The surface of the papain inhibitor from Streptomycetaceae that the binder covered was made up of strands, helical segments and neighbouring loops, and it mixed acidic and polar side chains with aromatic and aliphatic ones. The binder was a nanobody (VHH). All structures and effects on binding described here came from computation rather than experiment.

Target sequence: MREFRRVRRVRFAACALVAAATGITLAAGPASADIPIGQKMTGKMTYYTDKGYGACGTPIDASSQDLVAIPAAWWTTPNPNNDPLCRGVSVEVSYNGRTIRVPVRDKCPSCDRTHIDLSQAAFAKLAPLDRGVVNGITWKFVR

Starting nanobody sequence: DVQLQASGGGSVQAGGSLRLSCVASQNIVDTFALGWYRQVPGSQRERVALIFRDNTLYAGSVEGRFTISRDNAKNSIYLQMNNLKPEDSAVYYCRAANEKEYWGQGTQVTVSS

Co-folded model of the target and the binder:
């Protein structure tokens, strides 16, 4: 397959959202719900190419670096830079007999709970970029 | 099923331009990986351009000369081909894919010296 060259784009996507609560009881909800290290999940993968600062507060280049954006549902800290997901957590992704490990660096606001958004560089190690969306992957958090 | 209909091929002298069009039978432009591919006889089909979400990718041989785009309202994908070279002569196919892939029929591009 021929080499693709990417047209340079710089995108900064921001999306926020809402919560409304009426009355609350003192629930010792696990503000620090444990990340399920080693627990396999089945879902889909996509890719993105953003440059800038990821949710973990470090610079990223998703076109050239291996990294993953994790669905918003897994993030527990109001400032995502301080989230446990940003502290030595990686994802191990398997598809079609190949497995890669990539560090968590970013947050995916639009991803369902089991949908991971890989850097383009990482995705290309598992499937051709012309797939865009790949279902039937397995993945897990690892340290 | 998605049906794709490609058009806009033809003959042109080197340095010329052509615009390929591909019309889809249903709304696909928001959720599919969309692309243009080309094939010369005896060779494998090669990816020329890809658009997915807000990302575009080009084969190195066409970068800076070709532009892929889409029009959601017309369910269409385009390939603008500028500064054409004889090496660009091929049958061009449009493709759309998500869980399945769909191909248009080819449209011939012939670039003469």
């Amino acid at each position: 397959m021929r080499e693709f060259r990417r047209v340079r784009r710089v995108r900064f996507a921001a999306c926020a959202l809402v919560a409304a609560a009426t009355g609350i009881t003192l629930a010792a909800g696990p503000a620090s719900a444990d990340i399920p290290i080693g627990q396999k999940m089945t879902g889909k993968m996509t890719y993105y190419t953003d440059k800038g600062y990821g949710a973990c507060g470090t610079p990223i280049d998703a076109s050239s670096q291996d990294l993953v954006a994790i669905p918003a549902a897994w993030w527990t800290t109001p400032n995502p830079n301080n989230d446990p997901l940003c502290r030595g957590v990686s994802v191990e992704v398997s598809y079609n007999g190949r497995t890669i490990r990539v560090p968590v660096r970013d947050k995916c606001p639009s991803c369902d709970r089991t949908h991971i958004d890989l850097s383009q560089a990482a995705f290309a190690k598992l499937a051709p970029l012309d797939r865009g969306v790949v279902n039937g992957i397995t993945w897990k958090f690892v340290r | 099923d998605v049906q794709l209909q490609a058009s806009g091929g033809g003959s042109v002298q080197a340095g010329g331009s052509l615009r390929l069009s591909c019309v889809a039978s249903q709304n696909i432009v928001d959720t599919f990986a969309l692309g243009w591919y080309r094939q010369v006889p005896g060779s494998q089909r090669e990816r020329v351009a890809l658009i997915f979400r807000d990302n575009t990718l080009y084969a190195g041989s066409v970068e800076g000369r070709f532009t892929i785009s889409r029009d959601n309202a017309k369910n269409s994908i385009y390939l603008q081909m500028n500064n054409l070279k004889p090496e660009d002569s091929a049958v061009y196919y449009c493709r759309a894919a998500n869980e399945k892939e769909y191909w248009g029929q080819g449209t011939q591009v012939t670039v003469s010296s």

Residues were numbered sequentially along each chain, not by an antibody scheme. In the starting complex, CDR2 residue Phe52 lay against target Thr46, Tyr47, Gly132 and Val133. Its neighbour Arg53 formed a salt bridge with target Asp117 and hydrogen bonds with Thr46 and the Tyr47 backbone. Binder Asn55 engaged target Thr49, while binder Leu50 and Leu57 covered target Leu129. Framework Tyr37 and CDR3 Arg95 hydrogen-bonded to target Asp130, and CDR3 Glu99 to target Asn135. Each variant was made from, and compared with, the best design up to that point, termed the baseline.

## Variant 1: p.Arg53Lys

Judged against the baseline, the p.Arg53Lys variant had a far looser predicted hold on the target. Binder Arg53 had linked target Thr46, the Tyr47 backbone and Asp117, whereas the lysine variant could not be placed reliably. Lysine kept the positive charge, so the loss probably reflected a need for the flat guanidinium group, which can donate hydrogen bonds in several directions.

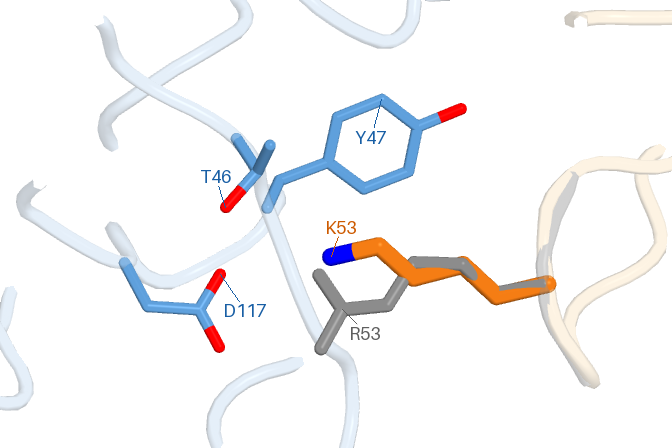
The p.Arg53Lys change, laid onto the baseline pose, with the old side chain in gray, the new one in orange and target Thr46, Tyr47 and Asp117 in blue. Each close-up shows one of several predicted models, with close polar atoms joined by dashes; a bond that most other predictions lack is treated as absent in the text.

## Variant 2: p.Glu99Thr

In the calculations, p.Glu99Thr appeared to compromise binding severely. The CDR3 glutamate had hydrogen-bonded to target Asn135, and no dependable pose emerged with threonine. A short, β-branched residue may have suited the loop poorly. The starting design remained the baseline.

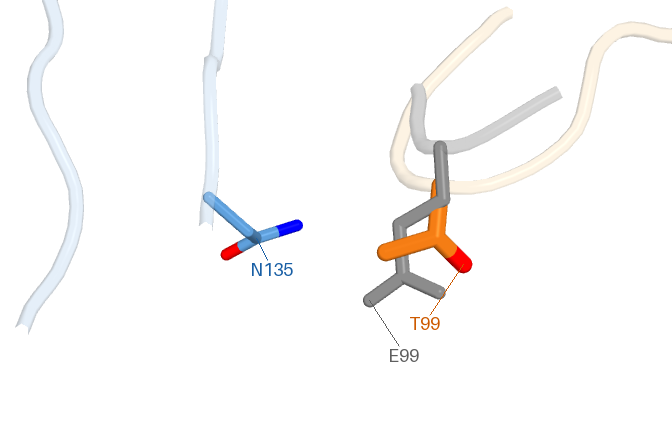
The p.Glu99Thr change beside target Asn135.

## Variant 3: p.Leu50Asn and p.Phe52Met

With p.Leu50Asn and p.Phe52Met together, binding was expected to decrease sharply relative to the baseline. Binder Leu50 had rested on target Leu129 and Asp130, and binder Phe52 on target Thr46, Tyr47, Gly132 and Val133. The variant's binding mode was uncertain. A polar amide and a flexible thioether plausibly covered this patch less well than leucine and an aromatic ring, although their effects could not be separated.

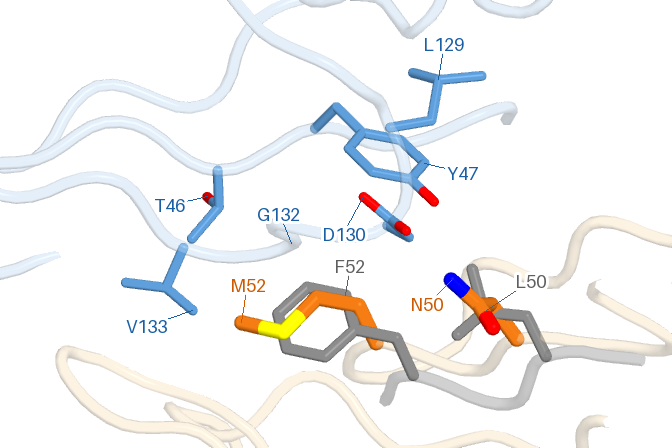
The p.Leu50Asn and p.Phe52Met changes with target Thr46, Tyr47, Leu129, Asp130, Gly132 and Val133.

## Variant 4: p.Arg95Lys

Predicted binding under p.Arg95Lys was essentially preserved. The CDR3 arginine had leaned on target Asp130 and hydrogen-bonded to its backbone; lysine instead formed a salt bridge with the same aspartate. One polar interaction apparently compensated for the other. With no clear advantage to lysine, the baseline kept Arg95.

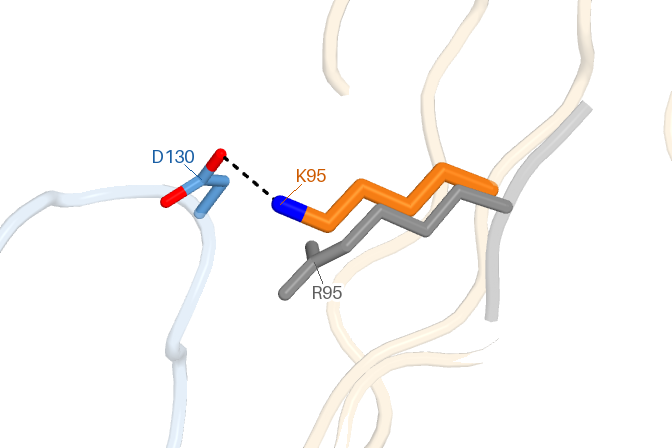
The p.Arg95Lys change beside target Asp130.

## Variant 5: p.Asn55Gln and p.Leu57Tyr

When p.Asn55Gln and p.Leu57Tyr were tried together, modelled binding dropped steeply. In CDR2, Asn55 had touched and hydrogen-bonded to target Thr49, and Leu57 had met target Leu129. The variant gave no trustworthy complex. Both replacements were larger, so crowding was a possible cause, but neither change could be singled out, and neither was kept.

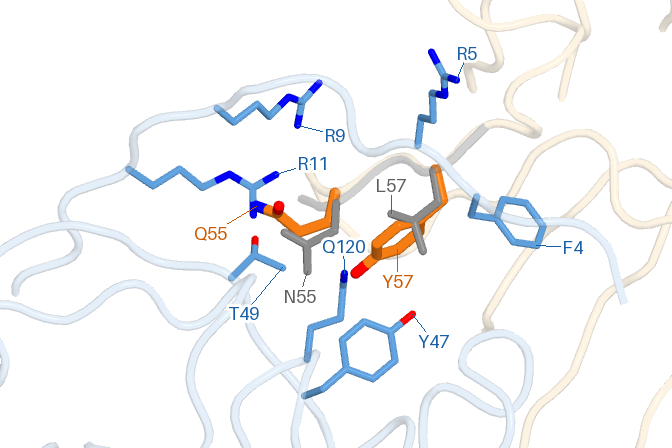
The p.Asn55Gln and p.Leu57Tyr changes, laid onto the baseline pose, with target residues including Tyr47, Thr49 and Gln120.

## Variant 6: p.Leu34Met and p.Asp54Lys

The model suggested that p.Leu34Met with p.Asp54Lys left affinity higher than before, and the pair entered the baseline. CDR1 position 34 made no stable target contact with either side chain. In CDR2, Asp54 had also lacked a partner, but Lys54 formed a salt bridge with target Asp50. Replacing a like charge with an opposite one was a plausible source of the gain, although an indirect contribution from Met34 could not be excluded.

The pose also shifted. Binder Arg53 lost its hydrogen bond to target Thr46, and binder Asn55 now hydrogen-bonded to target Gln120.

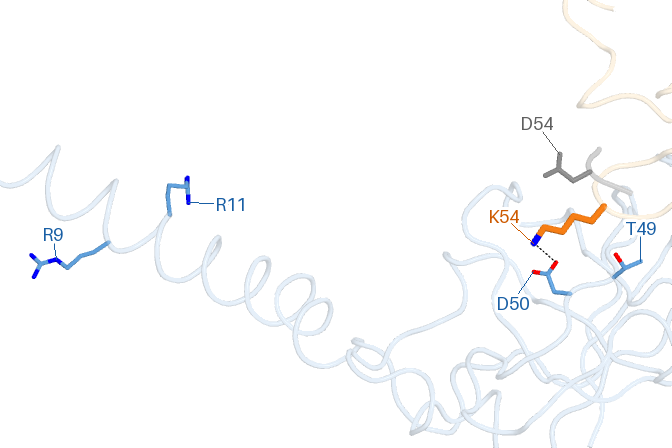
The p.Asp54Lys change with target Arg9, Arg11, Thr49 and Asp50.

## Variant 7: p.Glu99Tyr

Compared with the new baseline, the computed hold of the p.Glu99Tyr variant was much looser. In the shifted pose, binder Glu99 had rested against target Asn135; with tyrosine, the nanobody's position was unresolved. The bulky ring may have been difficult to accommodate in this part of CDR3.

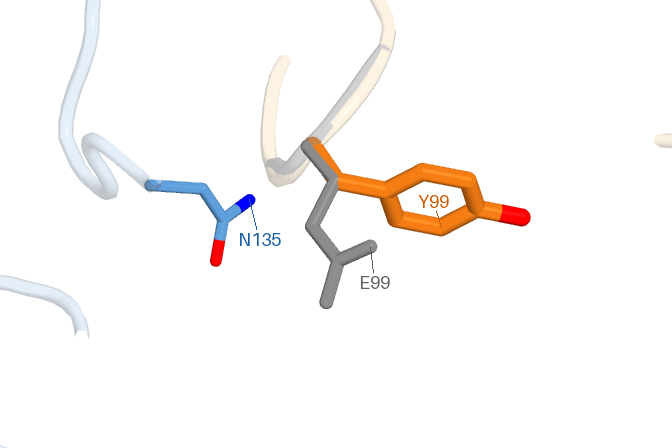
The p.Glu99Tyr change, laid onto the baseline pose, beside target Asn135.

## Variant 8: p.Arg53Ile

As modelled, p.Arg53Ile appeared to weaken binding greatly. Binder Arg53 had still paired with target Asp117 and hydrogen-bonded to the Tyr47 backbone. An isoleucine side chain can do neither, which probably explained why no convincing bound arrangement was found.

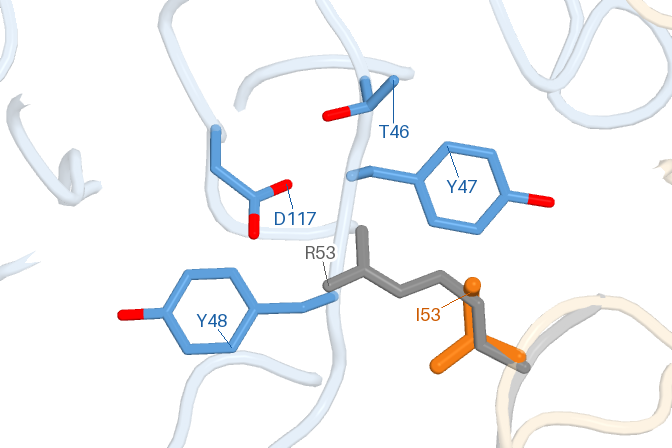
The p.Arg53Ile change, laid onto the baseline pose, with target Thr46, Tyr47, Tyr48 and Asp117.

## Variant 9: p.Met34Leu and p.Lys54Ser

After p.Met34Leu and p.Lys54Ser, binding was expected to decrease relative to the baseline. The restored binder Leu34, like methionine, had no persistent target contact, and Ser54 offered nothing in place of the salt bridge from Lys54 to target Asp50. This was consistent with a useful charge pair, but the two positions had again changed together. Met34 and Lys54 were retained.

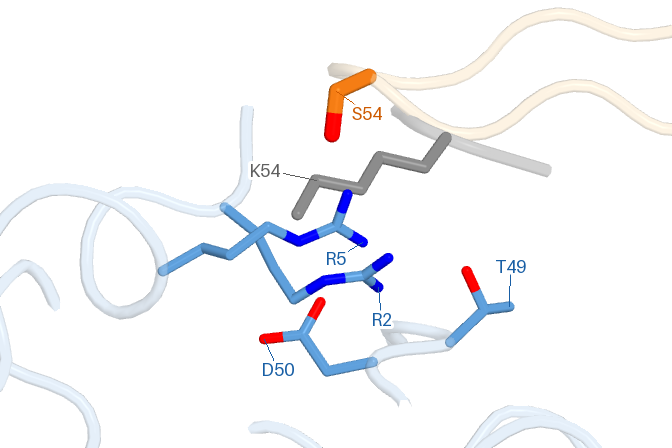
The p.Lys54Ser change with target Arg2, Arg5, Thr49 and Asp50.

## Variant 10: p.Arg53Met

Predicted binding under p.Arg53Met was severely impaired, and the complex was poorly defined. Methionine offered much of arginine's length and flexibility, but no charge for target Asp117 and no side-chain donor for the Tyr47 backbone. Reach alone therefore seemed insufficient at binder position 53.

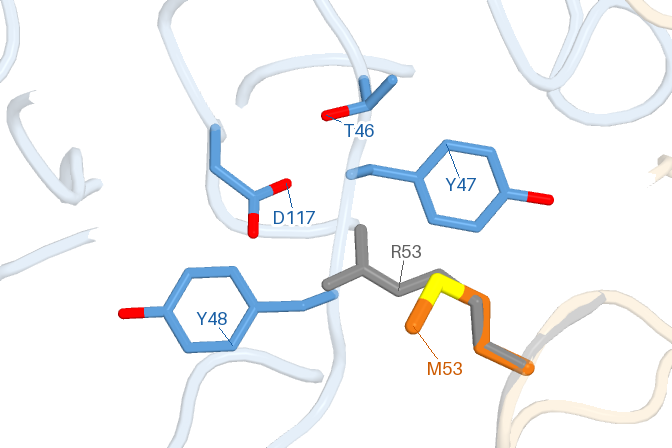
The p.Arg53Met change, laid onto the baseline pose, with target Thr46, Tyr47, Tyr48 and Asp117.

## Variant 11: p.Phe52Asn

When p.Phe52Asn was introduced, computed binding fell sharply. The binder's phenyl ring had lain against target Tyr47 and Gly132, and no reliable pose remained without it. Glycine leaves the backbone accessible to a flat ring, and a small polar amide probably could not supply the same broad contact.

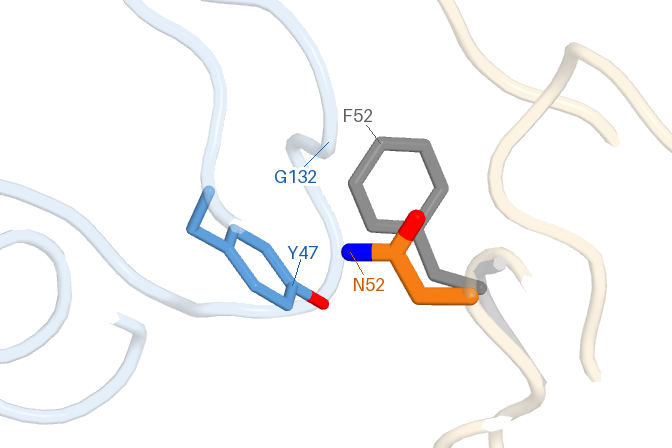
The p.Phe52Asn change, laid onto the baseline pose, with target Tyr47 and Gly132.

## Variant 12: p.Phe52Pro and p.Asn55Ser

The model indicated that p.Phe52Pro with p.Asn55Ser left affinity far lower than before. Binder Phe52 had covered target Tyr47 and Gly132, while binder Asn55 had touched target Thr49 and hydrogen-bonded to Gln120. The new contacts could not be assigned with confidence. Proline removed the aromatic ring and may have distorted CDR2, but this variant alone could not apportion the loss.

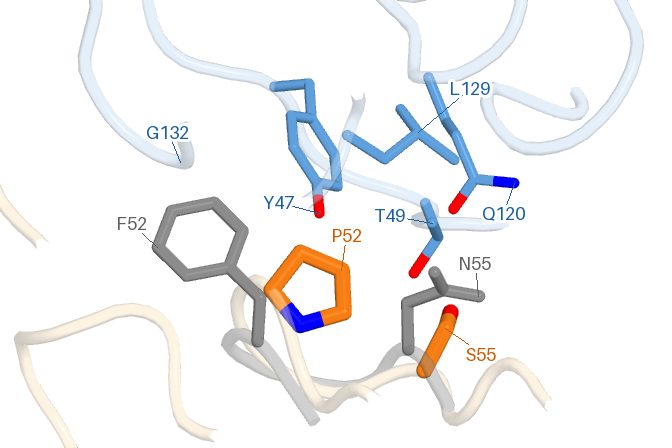
The p.Phe52Pro and p.Asn55Ser changes, laid onto the baseline pose, with target Tyr47, Thr49, Gln120, Leu129 and Gly132.

## Variant 13: p.Glu99Pro

Judged against the baseline, the p.Glu99Pro variant had a firmer predicted hold, and the change was carried forward. Binder Glu99 had lain against target Asn135, whereas proline only grazed target Val133 and Asn135. These contacts did not explain the gain. Proline may have restrained CDR3 in a suitable shape, as threonine and tyrosine would not have done.

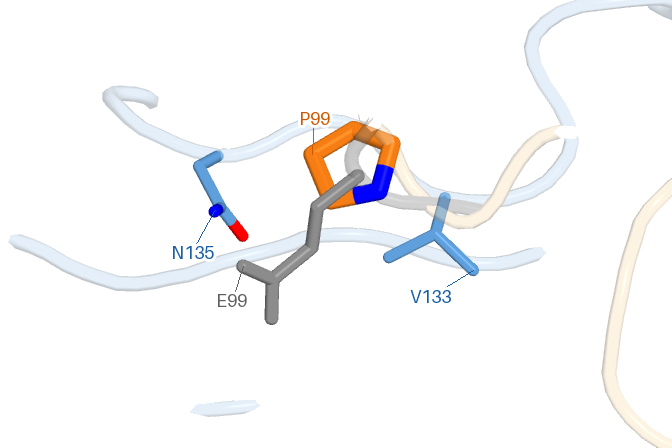
The p.Glu99Pro change with target Val133 and Asn135.

## Variant 14: p.Asn55Leu and p.Arg95Ile

In the calculations, p.Asn55Leu with p.Arg95Ile appeared to compromise binding heavily. Binder Asn55 had by then been resting on target Tyr47 and Thr49, and binder Arg95 had hydrogen-bonded to the backbone of target Asp130. The variant had no well-supported pose. Both changes put hydrocarbon near polar target groups, and either could have accounted for the loss.

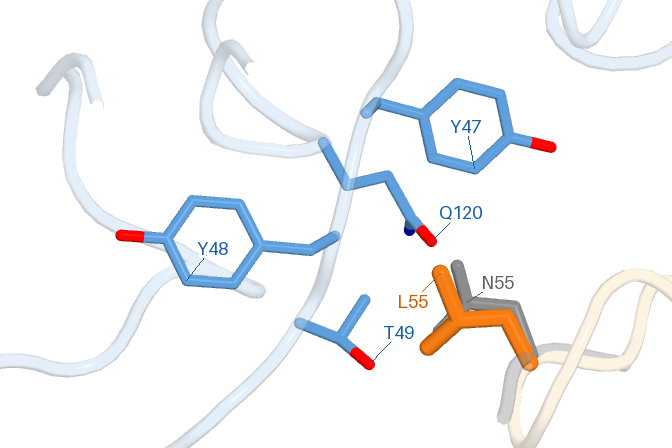
The p.Asn55Leu change, laid onto the baseline pose, with target Tyr47, Tyr48, Thr49 and Gln120.

## Variant 15: p.Arg53Ile

With p.Arg53Ile repeated on the Pro99 baseline, binding was again expected to decrease greatly. The change removed the binder's salt bridge to target Asp117 and its hydrogen bond to the Tyr47 backbone, and the placement became uncertain. The altered CDR3 evidently had not relieved the dependence on this arginine.

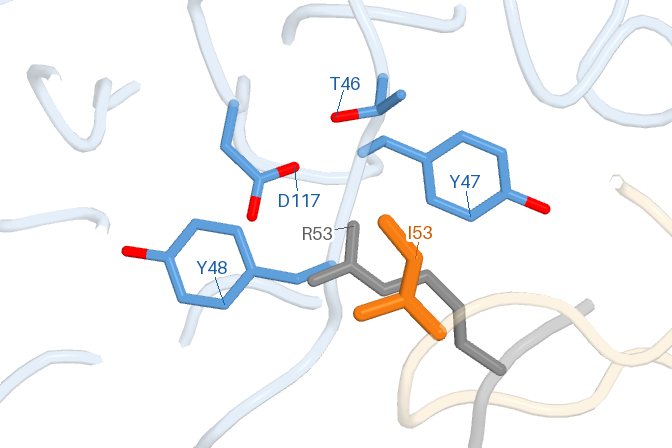
The p.Arg53Ile change with target Thr46, Tyr47, Tyr48 and Asp117.

## Variant 16: p.Asn55Ser

Predicted binding under p.Asn55Ser alone was improved, and this variant became the baseline. Where binder Asn55 had leaned on target Tyr47 and Thr49, serine hydrogen-bonded to target Gln120, and binder Phe52 gained contact with target Thr46. The smaller polar side chain may have let CDR2 settle more closely. The result also pointed to p.Phe52Pro as the likely cause of the loss in variant 12, although the baselines differed.

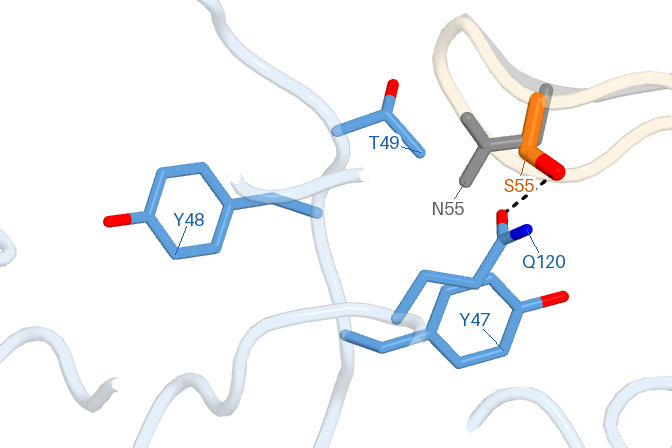
The p.Asn55Ser change with target Tyr47, Tyr48, Thr49 and Gln120.

## Variant 17: p.Pro99Glu

The model suggested that the reversion p.Pro99Glu left affinity about where it was. Proline had only brushed target Val133 and Asn135; glutamate rested on Asn135, while binder Phe52 lost contact with target Thr46 and Val133. These effects may have offset each other. Proline's earlier advantage thus seemed to depend on the surrounding sequence, and the baseline kept Pro99.

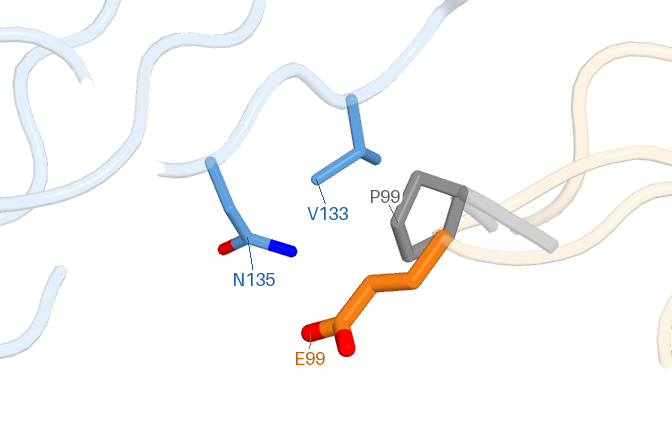
The p.Pro99Glu change with target Val133 and Asn135.

## Best design and interface preferences

The best design was variant 16, which carried p.Leu34Met, p.Asp54Lys, p.Asn55Ser and p.Glu99Pro. It was predicted to bind far better than the starting nanobody, and its interface was modelled with confidence.

Final nanobody sequence: DVQLQASGGGSVQAGGSLRLSCVASQNIVDTFAMGWYRQVPGSQRERVALIFRKSTLYAGSVEGRFTISRDNAKNSIYLQMNNLKPEDSAVYYCRAANPKEYWGQGTQVTVSS

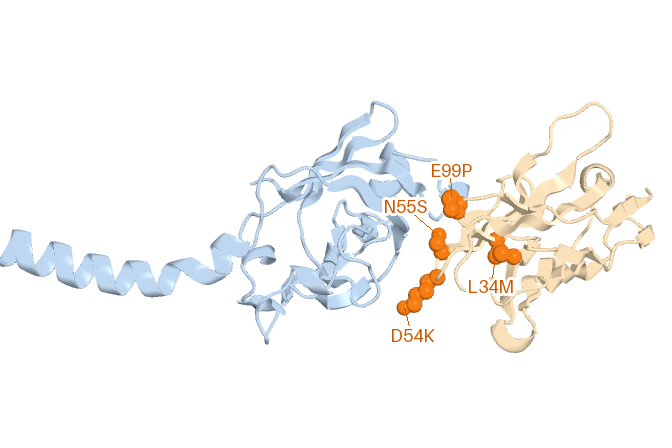
The whole final complex, with the target in pale blue, the binder in pale orange and the side chains that differed from the start as orange spheres.

The predictions favoured an interface centred on CDR2. Binder position 53 called for arginine, to join target Asp117 and the Tyr47 backbone, and position 52 for phenylalanine, to cover target Thr46, Tyr47, Gly132 and Val133. A small polar serine suited binder position 55, facing target Gln120. Lysine at binder position 54, opposite target Asp50, was also favoured, though only ever assessed alongside Met34.

Around this core, binder Leu50 and Leu57 gave nonpolar cover to target Leu129. Target Asp130 received hydrogen bonds from binder Tyr37 and Arg95 and a salt bridge from framework Arg47; the two framework positions were never varied. Binder position 95 accepted either arginine or lysine, and position 99 either proline or glutamate.

The predictions argued against lysine, isoleucine or methionine at binder position 53, loss of the aromatic ring at 52, and threonine or tyrosine at 99. On the weaker evidence of paired changes, they also favoured keeping both leucines, avoiding glutamine or leucine at 55, and retaining positive charges at 54 and 95 opposite the target's aspartates.